# Side chains at work: a minibinder for a septum formation-related protein

We begin with a 90-residue minibinder that lays two helices and a little of one strand across a mostly loop-built surface of its target, a septum formation-related domain-containing protein from Microbacteriaceae.

Here is the starting design: SLDENERRALLKRIYREVLDFLEKGGMYFIYLVINKEKGEYVLSIAYKKNGKYILYVFDNDDVTVYERDNEEVIAMQFARKVVRAERRLQ

And here is the target, possibly a single domain of the protein: MIQDLLPGETRDPETGEIVEGGSTDVLTLEEGDCIDDEASAEAPAEGEEDMEEIYDVPTVPCSDPHTWEVMTNLVMTDDDFSGDAETAAYADEQCLTEFEGFIGVAHDDSMHDFTYYVPTAASWAAGDRTINCLIGGVEQTTGSLRDAGR

Co-folded model of the target and the binder:
């Protein structure tokens, strides 16, 4: 991983919107941020036991082509980490319920998909409680998918 | 089984293939996922009829039919069924 060599994002100080994309700490993602993960290679994994728990993701202004948009952030309130499978299942259920409210059509009737970033055992131990619900994922889009209706 | 990157890659590929096929006026786009050891399958068929886009999904004995006005929605729906079937049967 190339640490500290990747430029970070620039945000409008009044709106908080990303106006110049960059390597953005996942924990700082805000609703409406746009991510172009087709521009980033998946970080090489050395193995399951050596995975990075907090990733930077390649953000762009939403007016630029992107693959994902943050539709909402959810905060988990559990005392203990329930496990990878339970956390993913919870995120899947919760992000699905957010999908229709965001885009204006049910997931089954949409041409768009959703995914999520979730805490891991290690990031949970470090205090991470955030689920990022992401919408898009099929073709690159520009602008926001909020109320897009398709 | 597919990891998340393989899932996304497959989803995009099937979506683009179905969409391109339907836009070029293709008759029937067909995709079969099969587990020969268990004798289980999912067969997906998409076509255009009377200005509508139709998707039949045969999950062994169960049949589901979808009808949409939009080729992009049907192509994505097709791709979702294929990816789900691949994860379940492979």
């Amino acid at each position: 991983m190339i640490q500290d060599l990747l430029p970070g994002e620039t945000r409008d100080p009044e709106t908080g919107e990303i106006v110049e994309g960059g390597s953005t700490d996942v924990l700082t993602l805000e609703e409406g941020d746009c991510i172009d993960d087709e521009a980033s290679a998946e970080a090489p994994a050395e193995g399951e036991e050596d995975m990075e728990e907090i990733y930077d993701v390649p953000t762009v202004p939403c007016s630029d082509p992107h693959t994902w948009e943050v539709m909402t952030n959810l905060v988990m309130t559990d005392d203990d980490f329930s496990g990878d499978a339970e956390t993913a299942a919870y995120a899947d259920e919760q992000c699905l319920t957010e999908f229709e409210g965001f885009i204006g059509v049910a997931h089954d009737d949409s041409m768009h998909d959703f995914t999520y970033y979730v805490p891991t055992a290690a990031s949970w131990a470090a205090g991470d409680r955030t689920i990022n619900c992401l919408i898009g994922g099929v073709e690159q889009t520009t602008g926001s998918l909020r109320d897009a209706g398709r | 089984s597919l990891d998340e990157n393989e899932r996304r890659a497959l989803l995009k590929r099937i979506y683009r293939e179905v969409l391109d096929f339907l836009e070029k006026g293709g008759m029937y786009f067909i995709y079969l996922v099969i587990n020969k050891e268990k004798g289980e399958y999912v067969l997906s068929i998409a076509y255009k009829k009377n200005g509508k886009y139709i998707l039949y999904v045969f999950d062994n004995d169960d049949v589901t039919v979808y009808e949409r006005d939009n080729e992009e929605v049907i192509a994505m729906q097709f791709a979702r069924k294929v990816v789900r079937a691949e994860r379940r049967l492979q």

Nothing here is measured: every structure is a computed prediction, and every outcome comes from scoring its interface.

On the binder's first helix, Arg8, Lys12 and Arg16 form salt bridges with target Asp37, Glu38 and Glu139, respectively. Binder Leu11 rests against target Asp113, and binder Tyr15 against target Val138 and Glu139. From the fourth strand, binder Arg68 pairs with target Asp109. On the second helix, binder Glu72, Val73, Met76 and Arg80 follow the target loop from His107 to Asp113.

Each variant is made from, and compared with, the best design so far, which we call the working design. Changes are always to the binder.

## Lys12Ser/Arg68Tyr

Lys12Ser/Arg68Tyr scores far below the starting design. Neither serine nor tyrosine can keep the salt bridges to target Glu38 and Asp109, and the binder is no longer placed with confidence. Lost charge pairing is a likely cause, though we cannot separate the changes.

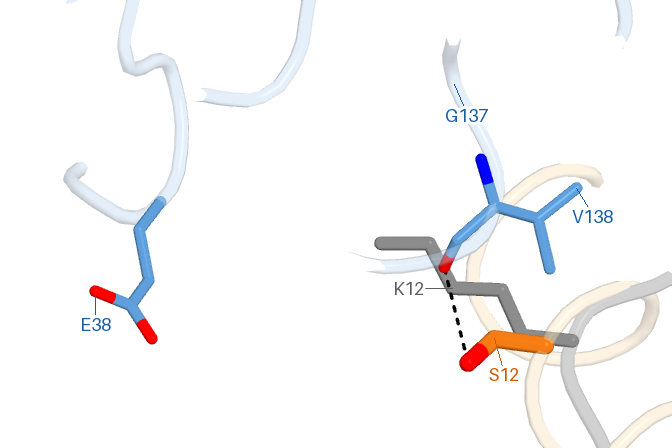
Lys12Ser, with the old side chain gray, the new one orange, and target Glu38, Gly137 and Val138 blue. In every panel, a dashed line is a polar contact in that particular model; a bond that most other predictions lack is treated as absent in the text.

## Leu19Lys/Lys81His

Leu19Lys/Lys81His scores above the starting design and becomes the working design. On the first helix, Leu19 has no steady partner, whereas lysine forms a salt bridge with target Glu139. Binder Arg16 gives up its bridge to that glutamate, and binder Tyr15 gains a hydrogen bond to it. Position 81 makes no lasting contact either way, so Lys19 seems the likelier contributor, although it is not tested alone.

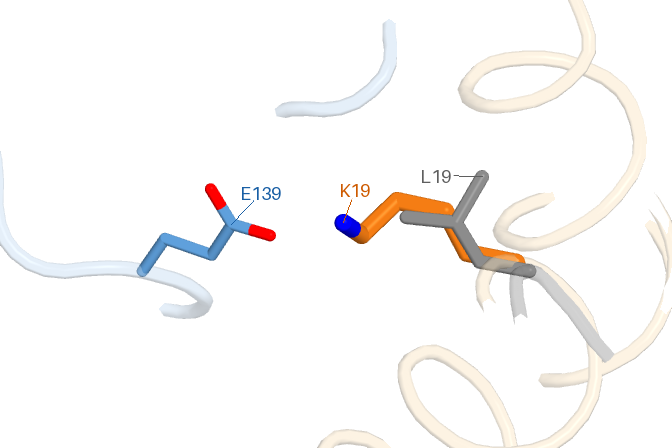
Leu19Lys beside target Glu139.

## Arg80Thr

With Arg80Thr, the variant scores far below the working design. The arginine lies against target His107, hydrogen-bonds to it, and engages the backbone of target His107, Ser110 and His112. Threonine is presumably too short to span this loop, and no reliable pose emerges.

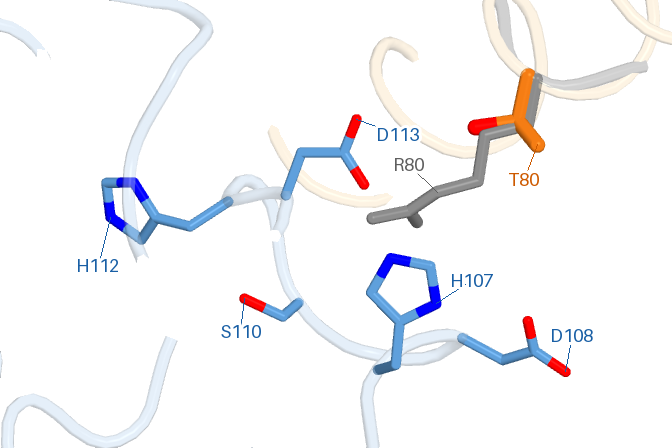
Arg80Thr, laid onto the earlier pose, with target His107, Ser110 and His112.

## Arg16Tyr

Arg16Tyr scores above the working design, and we carry it forward. By now Arg16 only grazes target Val138 and Glu139, while tyrosine packs against both. With binder Lys19 supplying the salt bridge, a broad ring probably uses this spot better than another positive charge. Elsewhere, binder Gln77 trades a hydrogen bond to the backbone of target Asp108 for packing against that residue.

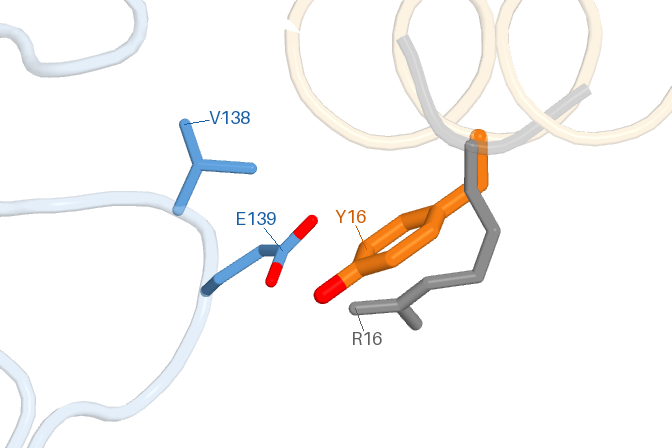
Arg16Tyr with target Val138 and Glu139.

## Arg80His

Arg80His scores far below the working design. Histidine can form hydrogen bonds, but it lacks arginine's reach and is usually uncharged. That may explain why it cannot reproduce the hold on the target's His107 loop, leaving the binder's position uncertain.

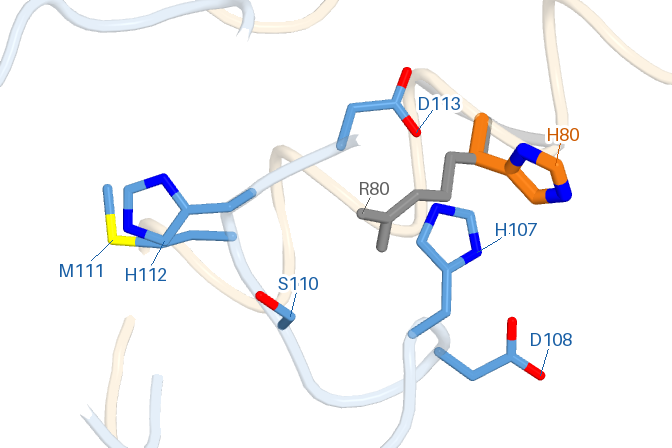
Arg80His, superimposed on the earlier pose, near target His107, Ser110 and His112.

## Arg8Gly/Tyr15Val

Together, Arg8Gly/Tyr15Val score far below the working design. Glycine loses Arg8's salt bridge to target Asp37, its packing on target Trp68 and its hydrogen bond to the backbone of target Gly137. Valine still touches target Val138 but loses the tyrosine's contacts with Glu139. Either truncation could be costly, and glycine may also loosen the helix.

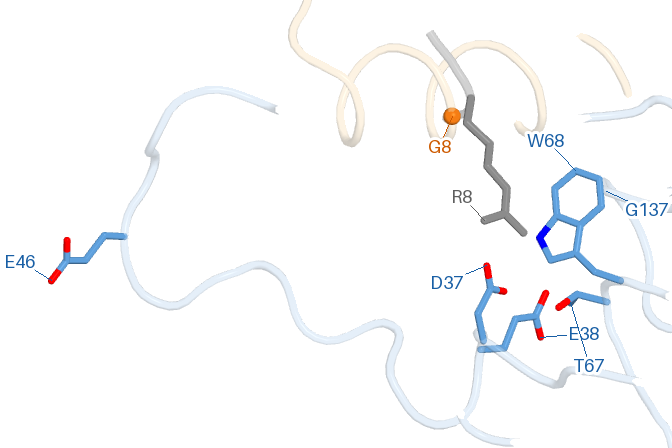
Arg8Gly with target Asp37, Trp68 and Gly137.

## Leu11Glu/Val73Asn

The Leu11Glu/Val73Asn variant scores far below the working design. Leu11 only brushes target Asp113 and Val138; glutamate packs on the valine but brings its negative charge near the aspartate. Meanwhile, Asn73 replaces packing on target Asp109 with a hydrogen bond to its backbone. Repulsion is a plausible cause, but the lost packing may matter too.

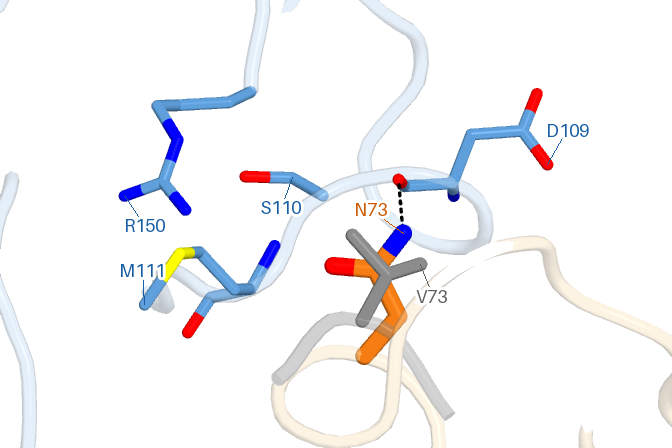
Val73Asn beside target Asp109, Ser110 and Met111.

## Arg68Tyr/Val73Ala

Arg68Tyr/Val73Ala scores far below the working design and yields no trustworthy pose. Both original residues meet target Asp109, the arginine through a salt bridge and the valine through packing. Removing charge and bulk together probably leaves that aspartate poorly held.

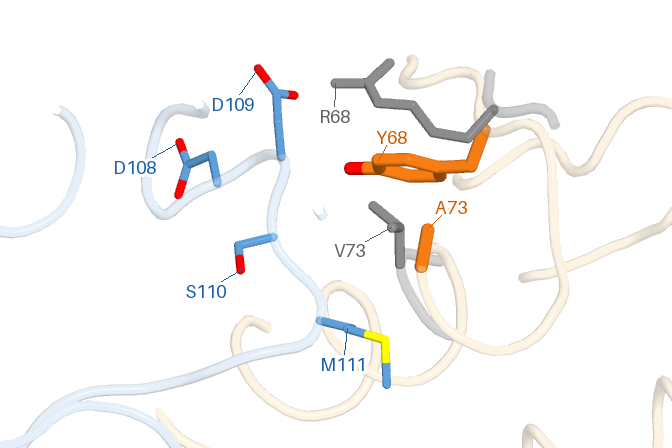
Arg68Tyr/Val73Ala, laid onto the earlier pose, with target Asp108 through Met111.

## Asn5Pro

Asn5Pro scores about level with the working design, which stays as it is. The asparagine only skims target Glu46, and proline has no steady contact. Proline is often tolerated near the start of a helix, which may apply here.

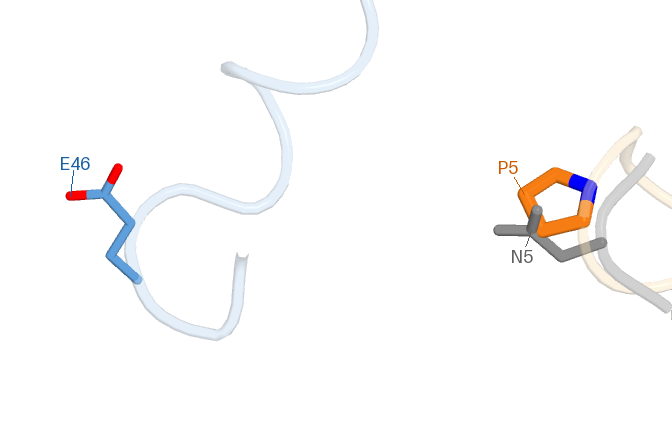
Asn5Pro near target Glu46.

## Gln77Glu

Gln77Glu scores far below the working design. On the second helix, the glutamine hydrogen-bonds to target Asp108 and rests against it. Glutamate has nearly the same shape, but replaces a hydrogen-bond donor with a negative charge. The binder finds no dependable placement, plausibly because the acids repel.

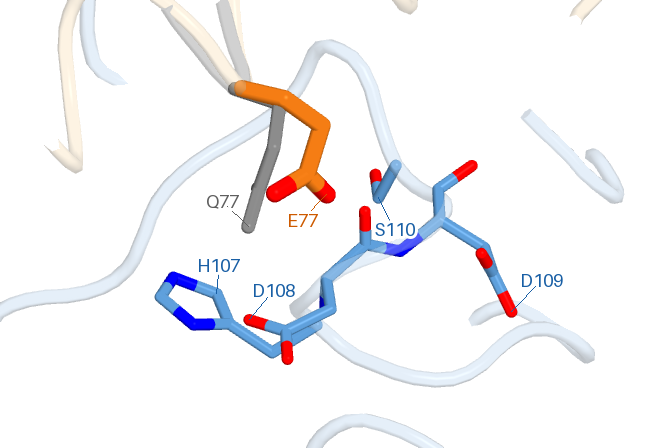
Gln77Glu, overlaid on the earlier pose, with target His107 through Ser110.

## Tyr66Asn

With Tyr66Asn, the design scores far below the working design, and its pose becomes uncertain. This fourth-strand tyrosine makes only glancing contact with target Asp108, so the contacts do not explain the result. Perhaps the ring supports the binder's own fold.

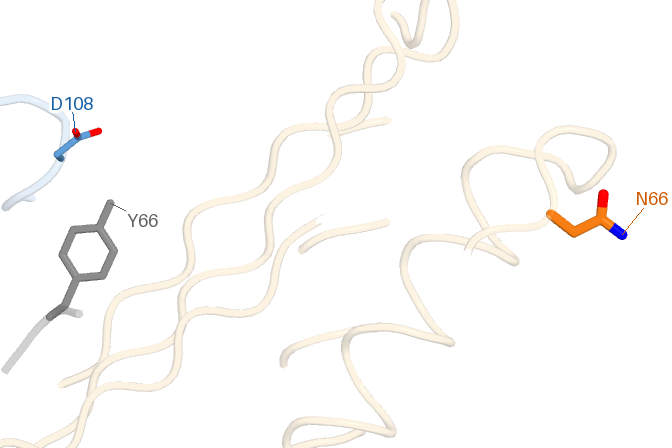
Tyr66Asn, laid onto the earlier pose, beside target Asp108.

## Met76Glu

Met76Glu scores far below the working design. The flexible, nonpolar methionine fits among target Met111, Asp113 and Val138. Glutamate would put a charge against hydrophobic side chains and beside another acid, a likely reason that no convincing complex is predicted.

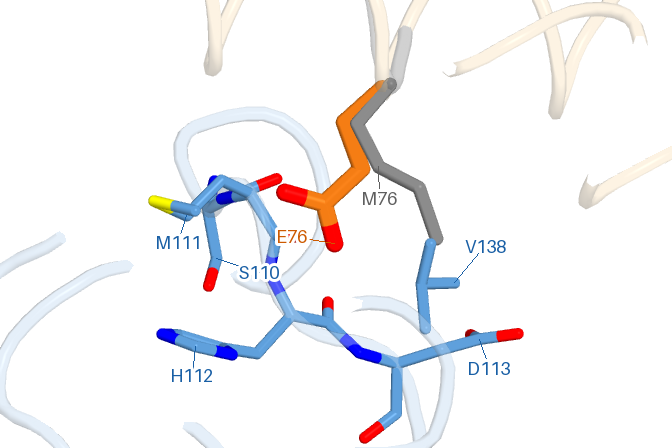
Met76Glu, superimposed on the earlier pose, among target Met111, Asp113 and Val138.

## Arg80Pro

The Arg80Pro variant scores far below the working design and cannot be placed reliably. Proline offers none of arginine's hydrogen bonds to the target's His107 loop. It may also distort the helix, but the threonine and histidine results suggest that losing arginine is enough.

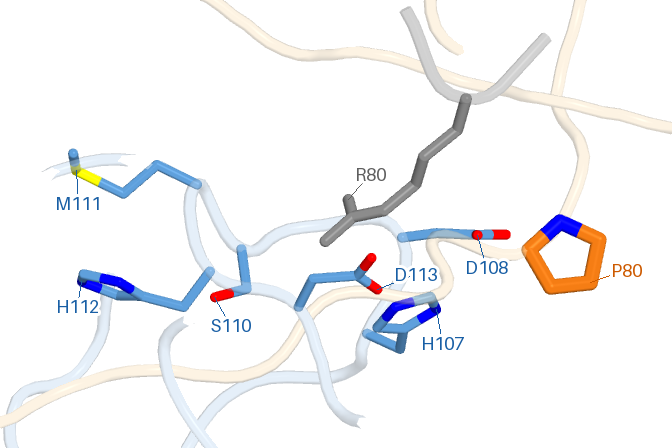
Arg80Pro, overlaid on the earlier pose, with target His107, Ser110 and His112.

## Ile14Met/Gln77Leu

Ile14Met/Gln77Leu scores far above the working design and replaces it. Position 14 has no steady target contact before or after. Leu77 gives up glutamine's hydrogen bond to target Asp108 but still packs there.

Around it, binder Arg68 gains a hydrogen bond to the backbone of target Asp108, and binder Val73 and Met76 gain packing on target Ser110 and His112, respectively. Binder Arg80 loses its bond to the backbone of target Ser110. The helix may be settling more snugly against the loop, though neither change can take the credit alone.

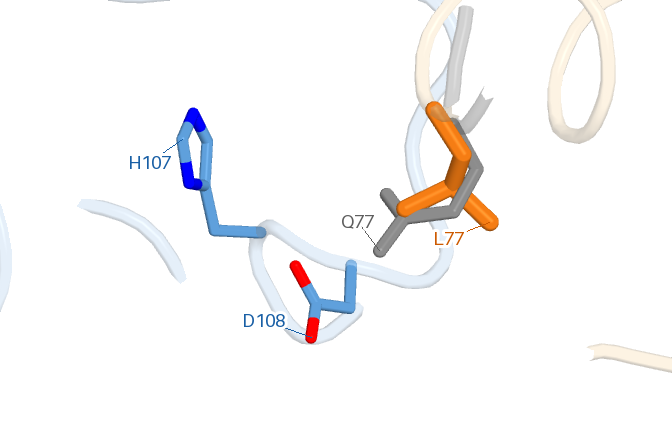
Gln77Leu with target His107 and Asp108.

## Leu77Ile/Arg80Leu

Leu77Ile/Arg80Leu scores far below the new working design, with no credible pose. At this stage Arg80 forms salt bridges with target Asp108 and Asp113 alongside its hydrogen bonds, and leucine can supply neither kind of contact. That fits the other changes at position 80, although isoleucine may also disturb position 77's packing on target Asp108.

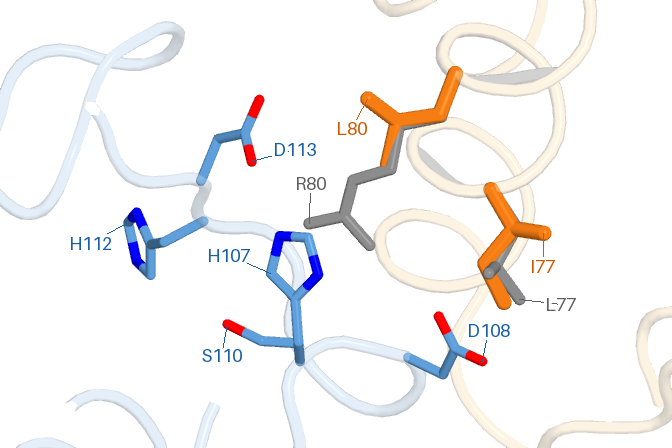
Leu77Ile/Arg80Leu, laid onto the earlier pose, with target His107, Asp108 and Asp113.

## Arg7Glu/Asn35Ser

Arg7Glu/Asn35Ser scores about the same as the working design and is not kept. These positions, on the first helix and first strand, have no steady target contact in either form, which probably explains why even a charge reversal is tolerated.

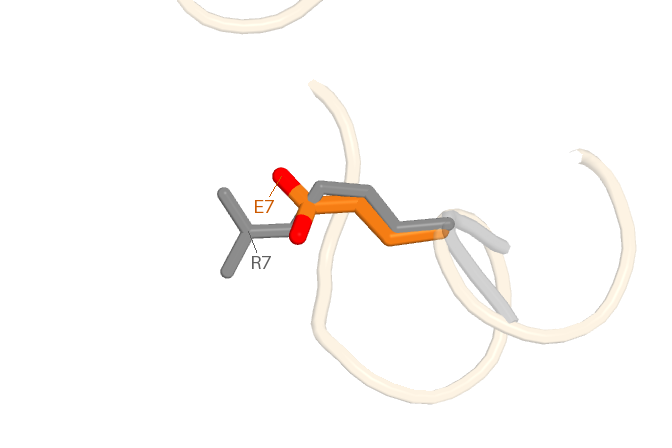
Arg7Glu, with no target residue near enough to draw.

## Glu4Arg

Glu4Arg scores roughly even with the working design, so Glu4 stays. The glutamate makes a backbone hydrogen bond with target Glu48 but sits near its like charge. Arginine instead bridges to target Glu52, packs on Asp50 and hydrogen-bonds to the backbone of Ser40.

Binder Arg7 also gains a bridge to target Glu42. However, binder Arg8 switches from target Asp37 to Glu38 and leaves target Trp68, and binder Arg80 loses its bond to the backbone of target His112. The gains and losses appear to cancel.

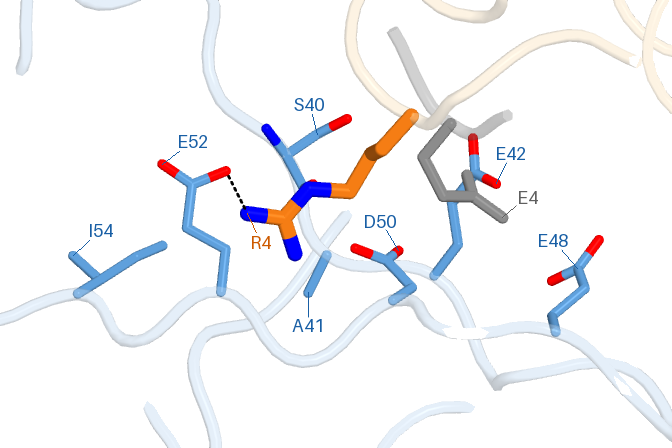
Glu4Arg with target Ser40, Glu48, Asp50 and Glu52.

## Asn5Pro/Gly26Leu

Asn5Pro/Gly26Leu scores about on a par with the working design and is left behind. Proline removes only a faint touch on target Ala43, and loop position 26 has no steady partner as glycine or leucine. The interface seems to depend little on either.

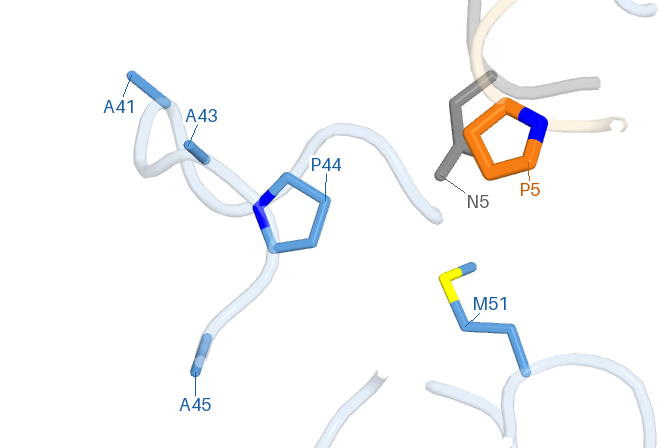
Asn5Pro near target Ala43, Pro44 and Ala45.

## Arg8Glu/Leu11Glu

Arg8Glu/Leu11Glu scores far below the working design, and the binder's placement is unresolved. Arg8 pairs with target Asp37 and lies on target Trp68, while Leu11 lightly touches target Asp113 and Val138. Each glutamate would face an aspartate, so repulsion is plausible at both sites.

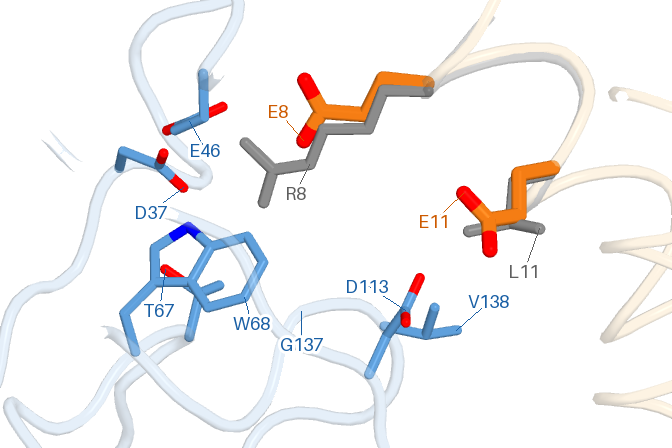
Arg8Glu/Leu11Glu, overlaid on the earlier pose, with target Asp37, Trp68 and Asp113.

## What this target wants from a binder

The best design carries Ile14Met/Arg16Tyr/Leu19Lys/Gln77Leu/Lys81His. It scores far above the start, and its interface is predicted with confidence.

Its sequence is: SLDENERRALLKRMYYEVKDFLEKGGMYFIYLVINKEKGEYVLSIAYKKNGKYILYVFDNDDVTVYERDNEEVIAMLFARHVVRAERRLQ

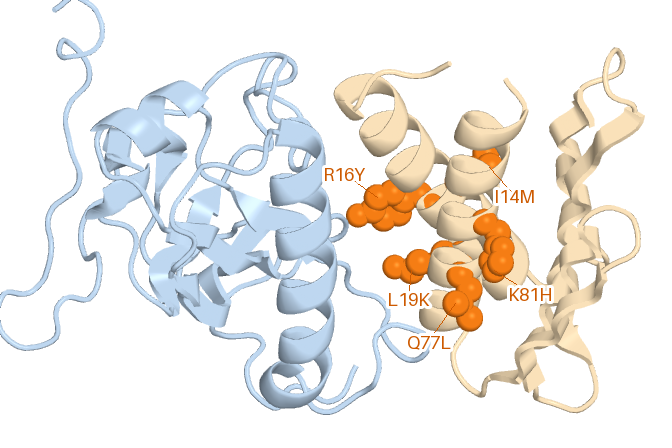
The final complex, with the target pale blue, the binder pale orange, and side chains that differ from the start as orange spheres.

The predictions favor long, positive side chains facing this target's acidic loops. Binder Arg80 is the clearest case, since every variant replacing it scores far lower, probably because arginine combines reach, charge and hydrogen bonding. Binder Arg8, Lys12, Lys19 and Arg68 pair with target Asp37, Glu38, Glu139 and Asp109, respectively, though none is changed in isolation.

Between those charges, the predictions favor packing. That means aromatic rings at binder positions 15 and 16 over target Val138 and Glu139, and nonpolar Val73, Met76 and Leu77 along the target's Asp108 to His112 loop. Binder Leu77 is supported only in company with Met14, and binder Tyr66 is worth keeping despite its slight contact.

They disfavor acids at binder positions 76 and 77, and probably at 8 and 11, as well as shortening the side chains that carry the interface. The changes tried at binder positions 4, 5, 7, 26 and 35 make little predicted difference.